# Interface changes in a minibinder for a rhodanese-like protein

The target was a rhodanese-like domain-containing protein from Actinomycetes.

Target sequence: MSADDGSAISRLLAENRSSLRRVRPEELETARAAGALVVDIRPLEQRQRDGELPGAVVVDRNVLEWRLDPTSPHRLAIADDPERRVVLVCNEGYSSSLAARTLQLLGLVNATDLCGGFVAWRSTVGGCAAPPHQRGGRTGARSGVGSGRGRS

Starting binder: SHMTEAEFDRILSRIERRTPENPATSDEKWDLFMAAFHLLKALRAGAISREAAGRIIDRLERLFNSPAVPLSANTKREARRILGLLREALRRAQ

Structure prediction before any mutation:
Amino acid sequence: MSADDGSAISRLLAENRSSLRRVRPEELETARAAGALVVDIRPLEQRQRDGELPGAVVVDRNVLEWRLDPTSPHRLAIADDPERRVVLVCNEGYSSSLAARTLQLLGLVNATDLCGGFVAWRSTVGGCAAPPHQRGGRTGARSGVGSGRGRS
Amino acid sequence: SHMTEAEFDRILSRIERRTPENPATSDEKWDLFMAAFHLLKALRAGAISREAAGRIIDRLERLFNSPAVPLSANTKREARRILGLLREALRRAQ
């Protein structure tokens, strides 16, 4: 928990997060039902590997700003209200924090992200399924986490 | 677990003190929508009395229509939608 404050990227992340009202995994479904636009920014490879997020709109990180800016001719039809709360979801909750701050600077004043990303959501909320069948044969093996440097 | 009547009162009372000159913040508007959704959950689960829910719904409606809580046209439509769901749930409550 100590300061891992040697890097500029860690300081930038902390600064960006200070302006976000981040959503905890257990709040995500309530937020969506209350009108938040939940946006999964993970690339297809990550979604195929780690699973889909129910109820989310998928937008690739590389085009995110153009798809969500209400003034862009490339916007999604649903991206028509700069006041709507937007909750970005990356895989582990790092790149989404930077992207959420960028959206705020574009005028999406209520943009935020999911604490811990899709992985945190799945391991706490999304993984609590199916008590009727015993999961005794299921291996605990995880697909390789890929590079930790590319968190998103 | 469900929000209690006291928790609803705490949230709504804070927003009710807002004025057009010192309007609700973005976070307070979000809290208002979250409170409305939490009330809907409590009503559908039978976890709050019809009388208490009715009083809270009346307060929510006043706040969603208040000049101290400025909402965009799209957000006003969402407020009307959740209020409609709440009144329907109230009619169905025992």

All structures and binding outcomes here were predicted by computation, and none was measured.

## Round 1: D31T

Binder D31, on helix 2, formed a salt bridge with target R21. For predicted binding, D31T was detrimental. The variant could not be placed reliably, probably because threonine had no charge to offer the arginine. The starting design remained the template.

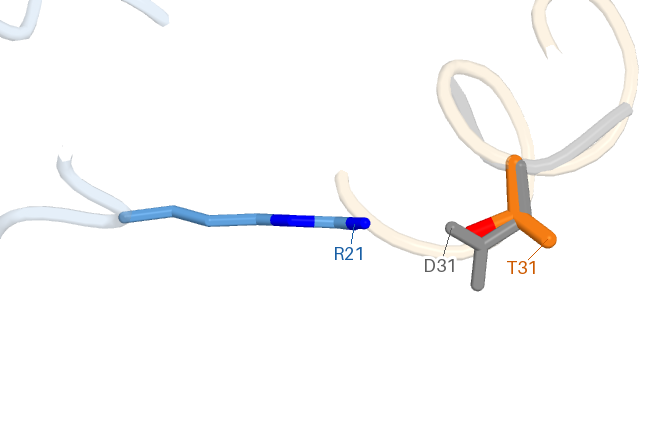
D31T beside target R21, with the old side chain in gray, the new one in orange and the target in blue. Here and below, any dashes link polar atoms that lie close in one sampled model; a bond that most other predictions lack is treated as absent in the text.

## Round 2: K29H/M34Q

On binder helix 2, K29 paired with target E83, and M34 rested against target T30 and A31. The computed effect of K29H/M34Q was unfavorable. No convincing complex emerged. A weakened salt bridge or a polar amide on a methyl-rich surface could each have been responsible.

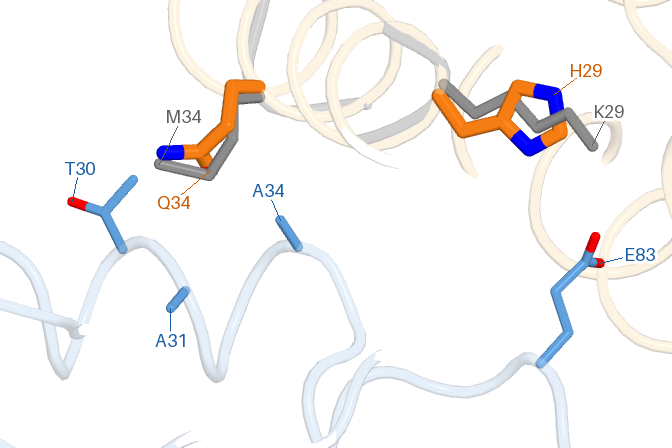
K29H/M34Q with target T30, A31, A34 and E83.

## Round 3: W30D

Binder W30, on helix 2, lay against target A31, A36 and R85. Following W30D, the target was expected to be bound less well than by the template. The pose became uncertain. Aspartate might have complemented the arginine, but presumably could not replace the broad indole surface.

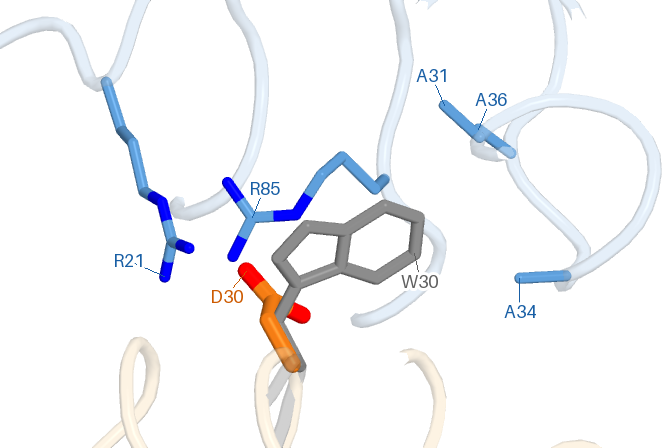
W30D among target R21, A31, A34, A36 and R85.

## Round 4: D31Y

This change put tyrosine in place of the binder aspartate paired with target R21. Predicted call: reduced binding. No dependable pose was found. Small and large uncharged replacements had both fallen short, suggesting that the negative charge mattered.

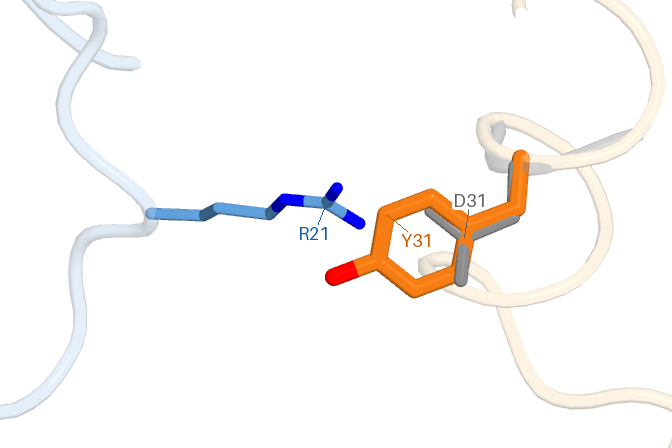
D31Y beside target R21.

## Round 5: N74R

Binder N74, on helix 4, only grazed target D81 and R84. The modelled verdict on N74R was an improved binder. The arginine formed a salt bridge with target D81, which apparently outweighed having the positive target R84 nearby. N74R entered the template.

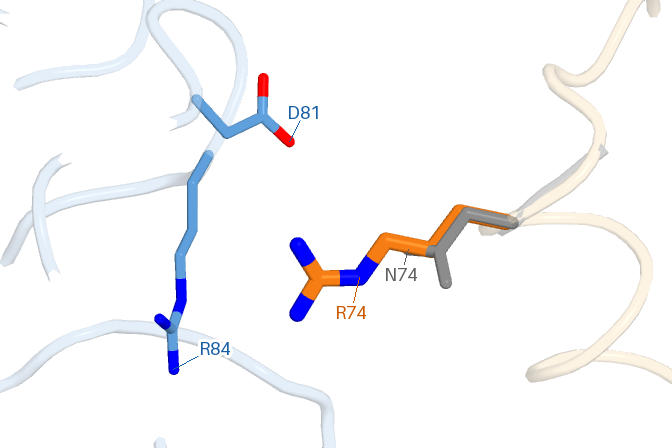
N74R with target D81 and R84.

## Round 6: E78T

Binder E78, on helix 4, had no consistent partner on the target. Introducing E78T brought a decline in predicted binding. The variant had no well-defined placement, and the contacts did not explain the loss. The template kept its glutamate.

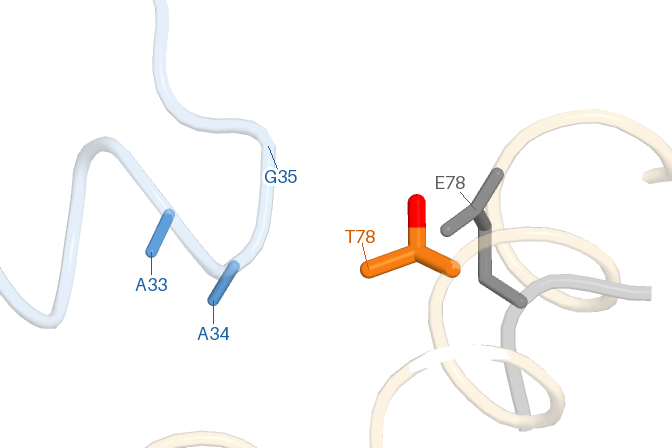
E78T near target A33, A34 and G35.

## Round 7: D27Y/F37L

On binder helix 2, D27 made salt bridges with target R21 and R85 and a backbone hydrogen bond to R21, while F37 covered target A33 and A34. As far as modelled binding went, D27Y/F37L was severely detrimental. No trustworthy pose remained. Removing an acid that served two arginines was a plausible cause, although the leucine's share could not be separated.

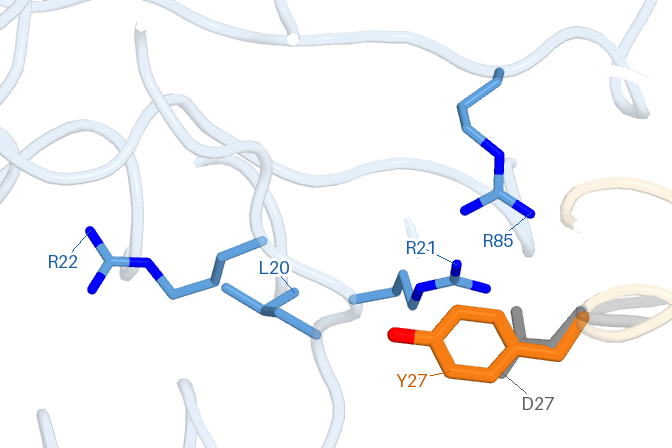
D27Y with target L20, R21, R22 and R85.

## Round 8: H38Q

Binder H38, on helix 2, leaned on target T30. The predicted effect of H38Q was essentially null. Glutamine made the same contact, so the ring seemed dispensable. The template retained histidine.

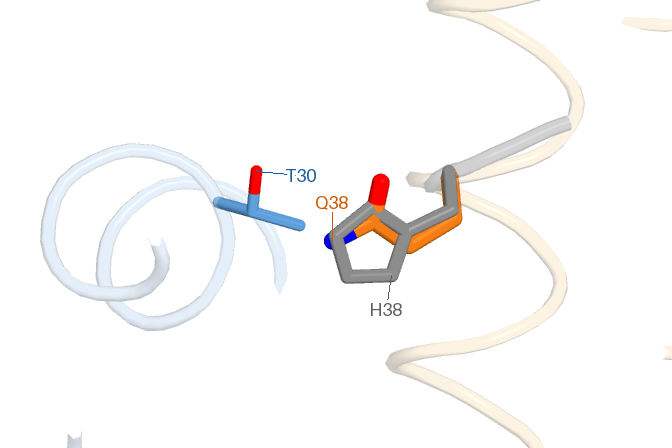
H38Q beside target T30.

## Round 9: S26W

Binder S26, early in helix 2, was hydrogen-bonded to target N110. After S26W, the computed hold on the target was far weaker than the template's. The binding geometry was unresolved. Tryptophan removed the hydroxyl and may have crowded the target loop.

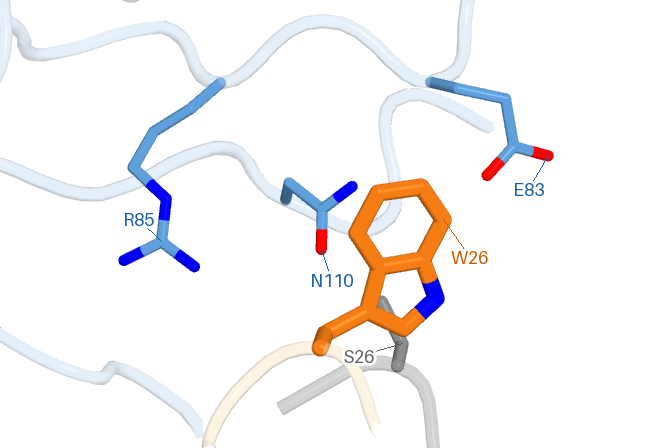
S26W with target E83, R85 and N110.

## Round 10: W30M/R74S

Binder W30 contacted target A31, A34 and R85, while binder R74 paired with target D81, close to target R84. Predicted call for W30M/R74S: greatly reduced binding. The complex could not be modelled with confidence. Loss of the aromatic ring, the positive charge or both could have accounted for it.

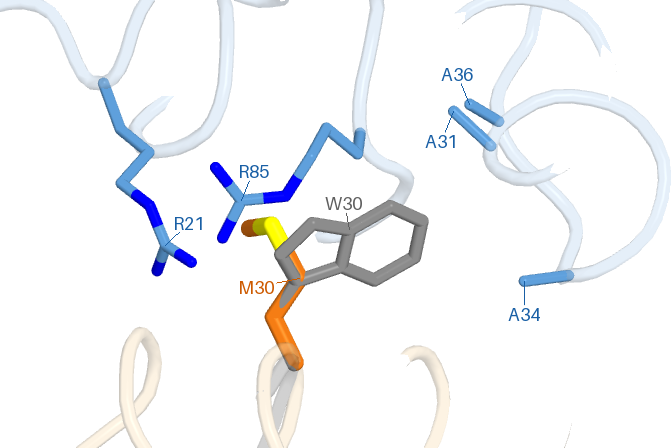
W30M among target R21, A31, A34, A36 and R85.

## Round 11: W30F/I48M

Binder W30 sat against target A31, A34 and R85, whereas I48, in a binder loop, made no regular target contact. The computed verdict on W30F/I48M was a badly impaired binder. Its placement was unreliable. Phenylalanine may have been too small for the tryptophan's site, though an effect of I48M was not excluded.

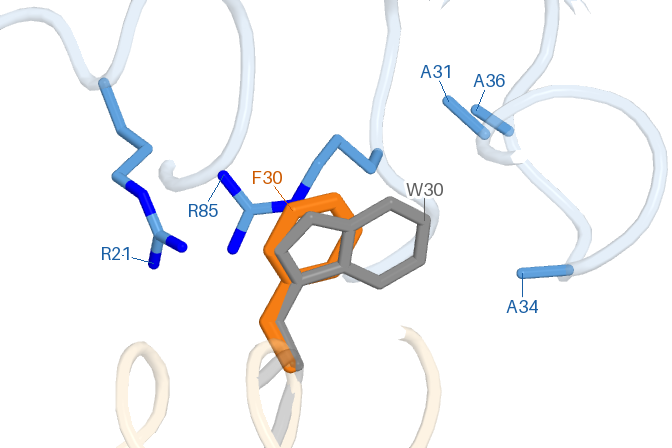
W30F with target R21, A31, A34, A36 and R85.

## Round 12: T75A/E78T

Neither T75 nor E78, both on binder helix 4, touched the target consistently. Introducing T75A/E78T gave an improvement in predicted binding. Binder A75 still had no steady partner, and T78 just brushed target A33 and A34.

Since E78T alone had hurt the same template, T75A made the difference in that background, though it was never tried alone. Alanine favors helices and may have steadied helix 4. Both changes were carried forward.

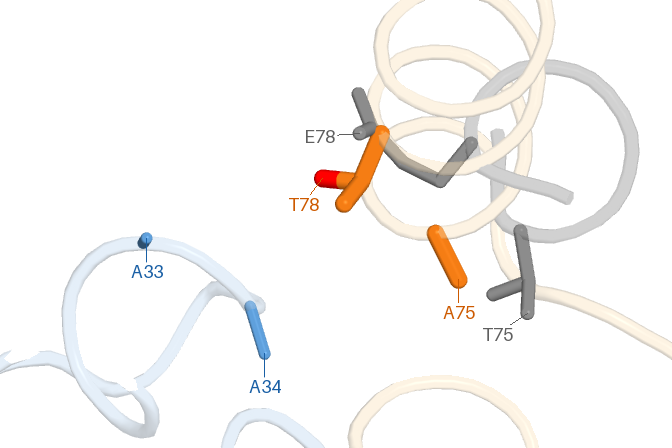
T75A/E78T near target A33 and A34.

## Round 13: R74W

Binder R74 now formed its salt bridge with target D80 and lay along target R84, despite their like charges. For expected binding, R74W was strongly detrimental. No clear pose resulted, suggesting that bulk could not substitute for a positive charge at this loop.

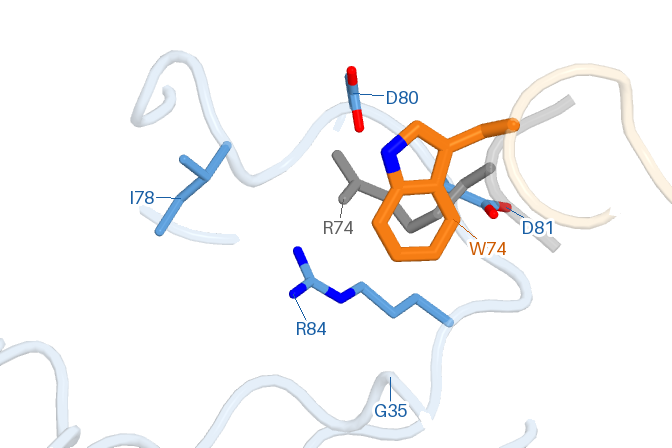
R74W with target G35, I78, D80, D81 and R84.

## Round 14: F33R

Binder F33, on helix 2, made only glancing contact with target A34. The modelled effect of F33R was highly favorable. Arginine touched that alanine just as lightly, but binder D27 gained packing against target R21, and binder T78 against target A34. The arginine's own contacts did not explain the gain, so a subtle reseating of the binder was one possibility. F33R joined the template.

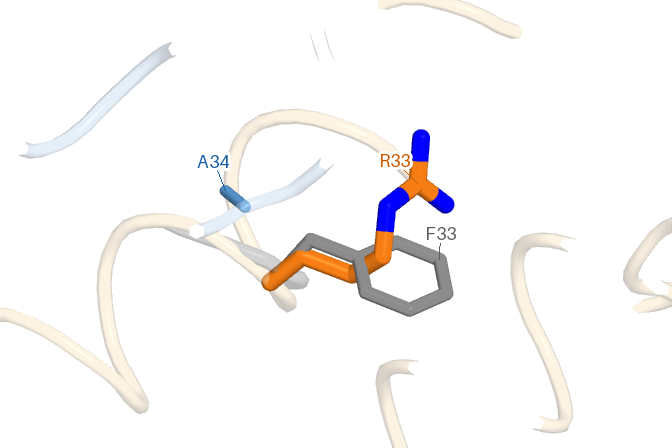
F33R beside target A34.

## Round 15: W30F/T78E

Binder W30 nestled against target A31, A34, A36 and R85, and binder T78 also met target A34. Following W30F/T78E, the target was predicted to be bound far less well than by the template. No reliable complex was obtained. Both variants containing W30F had fared badly, casting suspicion on the smaller ring, but a glutamate beside alanine might also have been costly.

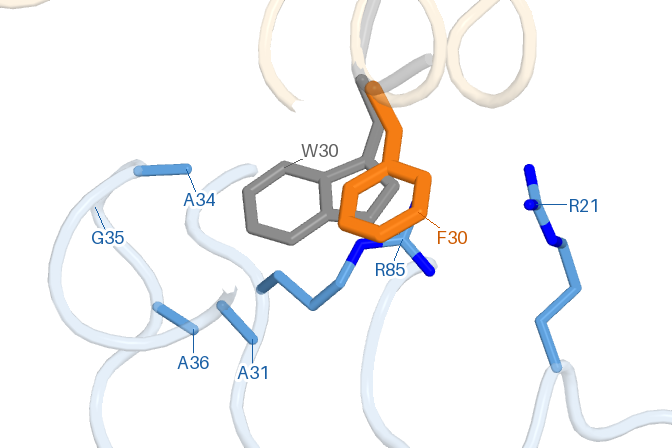
W30F among target R21, A31, A34, G35, A36 and R85.

## Round 16: R81V

Binder R81, on helix 4, donated a hydrogen bond to the backbone of target A33. Predicted call for R81V: sharply reduced binding. Valine made no persistent target contact, likely because its short hydrocarbon side chain had neither the reach nor a donor group. The template kept R81.

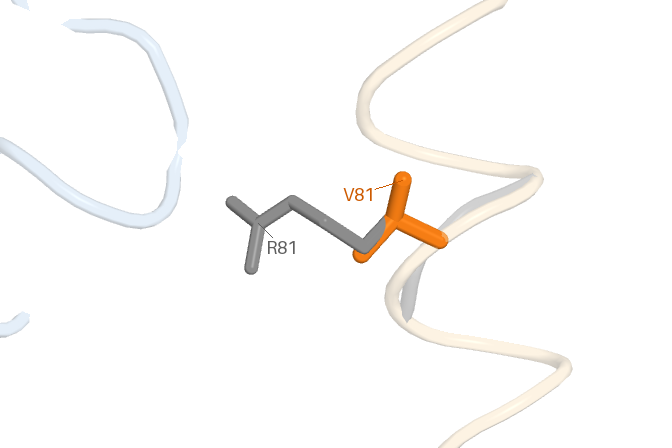
R81V, with no target residue close enough to be drawn.

## Round 17: F37V

Binder F37, on helix 2, lay over target A33 and A34. The computed verdict on F37V was a better binder. Valine kept both contacts and also met target T30. Binder M34 gained contact with target A34 and binder S72 hydrogen-bonded to target D81, while binder D27 lost its packing against target R21 but kept the salt bridge. The compact side chain may have let the helices fit more closely. F37V was kept.

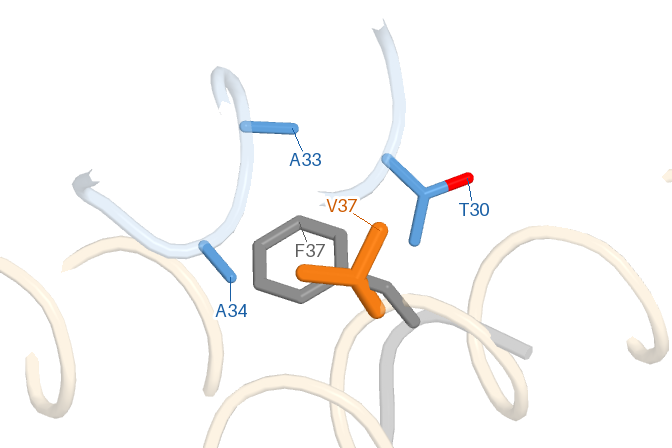
F37V with target T30, A33 and A34.

## The final template: F33R/F37V/N74R/T75A/E78T

The best design overall had a confidently modelled interface and was predicted to bind far better than the start.

Final sequence: SHMTEAEFDRILSRIERRTPENPATSDEKWDLRMAAVHLLKALRAGAISREAAGRIIDRLERLFNSPAVPLSARAKRTARRILGLLREALRRAQ

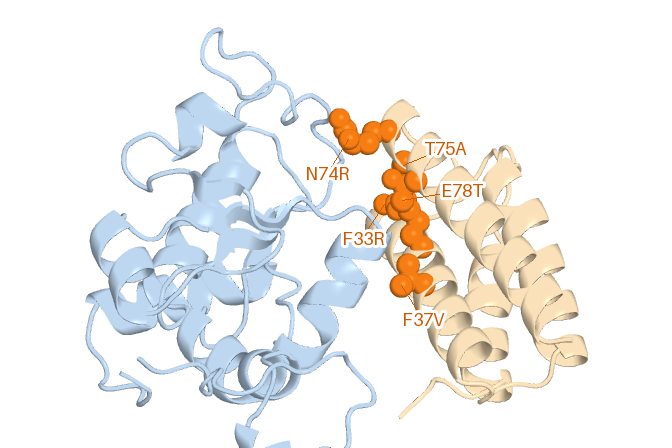
The whole final complex, with the target in pale blue, the binder in pale orange and side chains that differ from the start as orange spheres.

## What the target wanted

Against the target helix bearing T30, A31, A33 and A34, the predictions favored a largely nonpolar binder surface made of W30, M34 and V37, with T78 alongside. Size preferences were local. Every variant lacking W30 did worse, although only W30D was tested singly, whereas valine beat phenylalanine at binder position 37. Histidine and glutamine served about equally at binder position 38.

Around that patch, the predictions favored complementary charges: acidic D27 and D31 on the binder for the target's R21 and R85, and binder R74 for the target loop carrying D80 and D81. Hydrogen bonds completed the interface, from binder S26, K41, S72 and R81 to target N110, T30, D81 and the A33 backbone, respectively. Binder R33 and the A75/T78 pair were also favored, perhaps indirectly.

The binder changes to avoid, by these predictions, were neutralizing D31, replacing W30, putting tryptophan at position 26 or 74, shortening R81 to valine, and making E78T without T75A.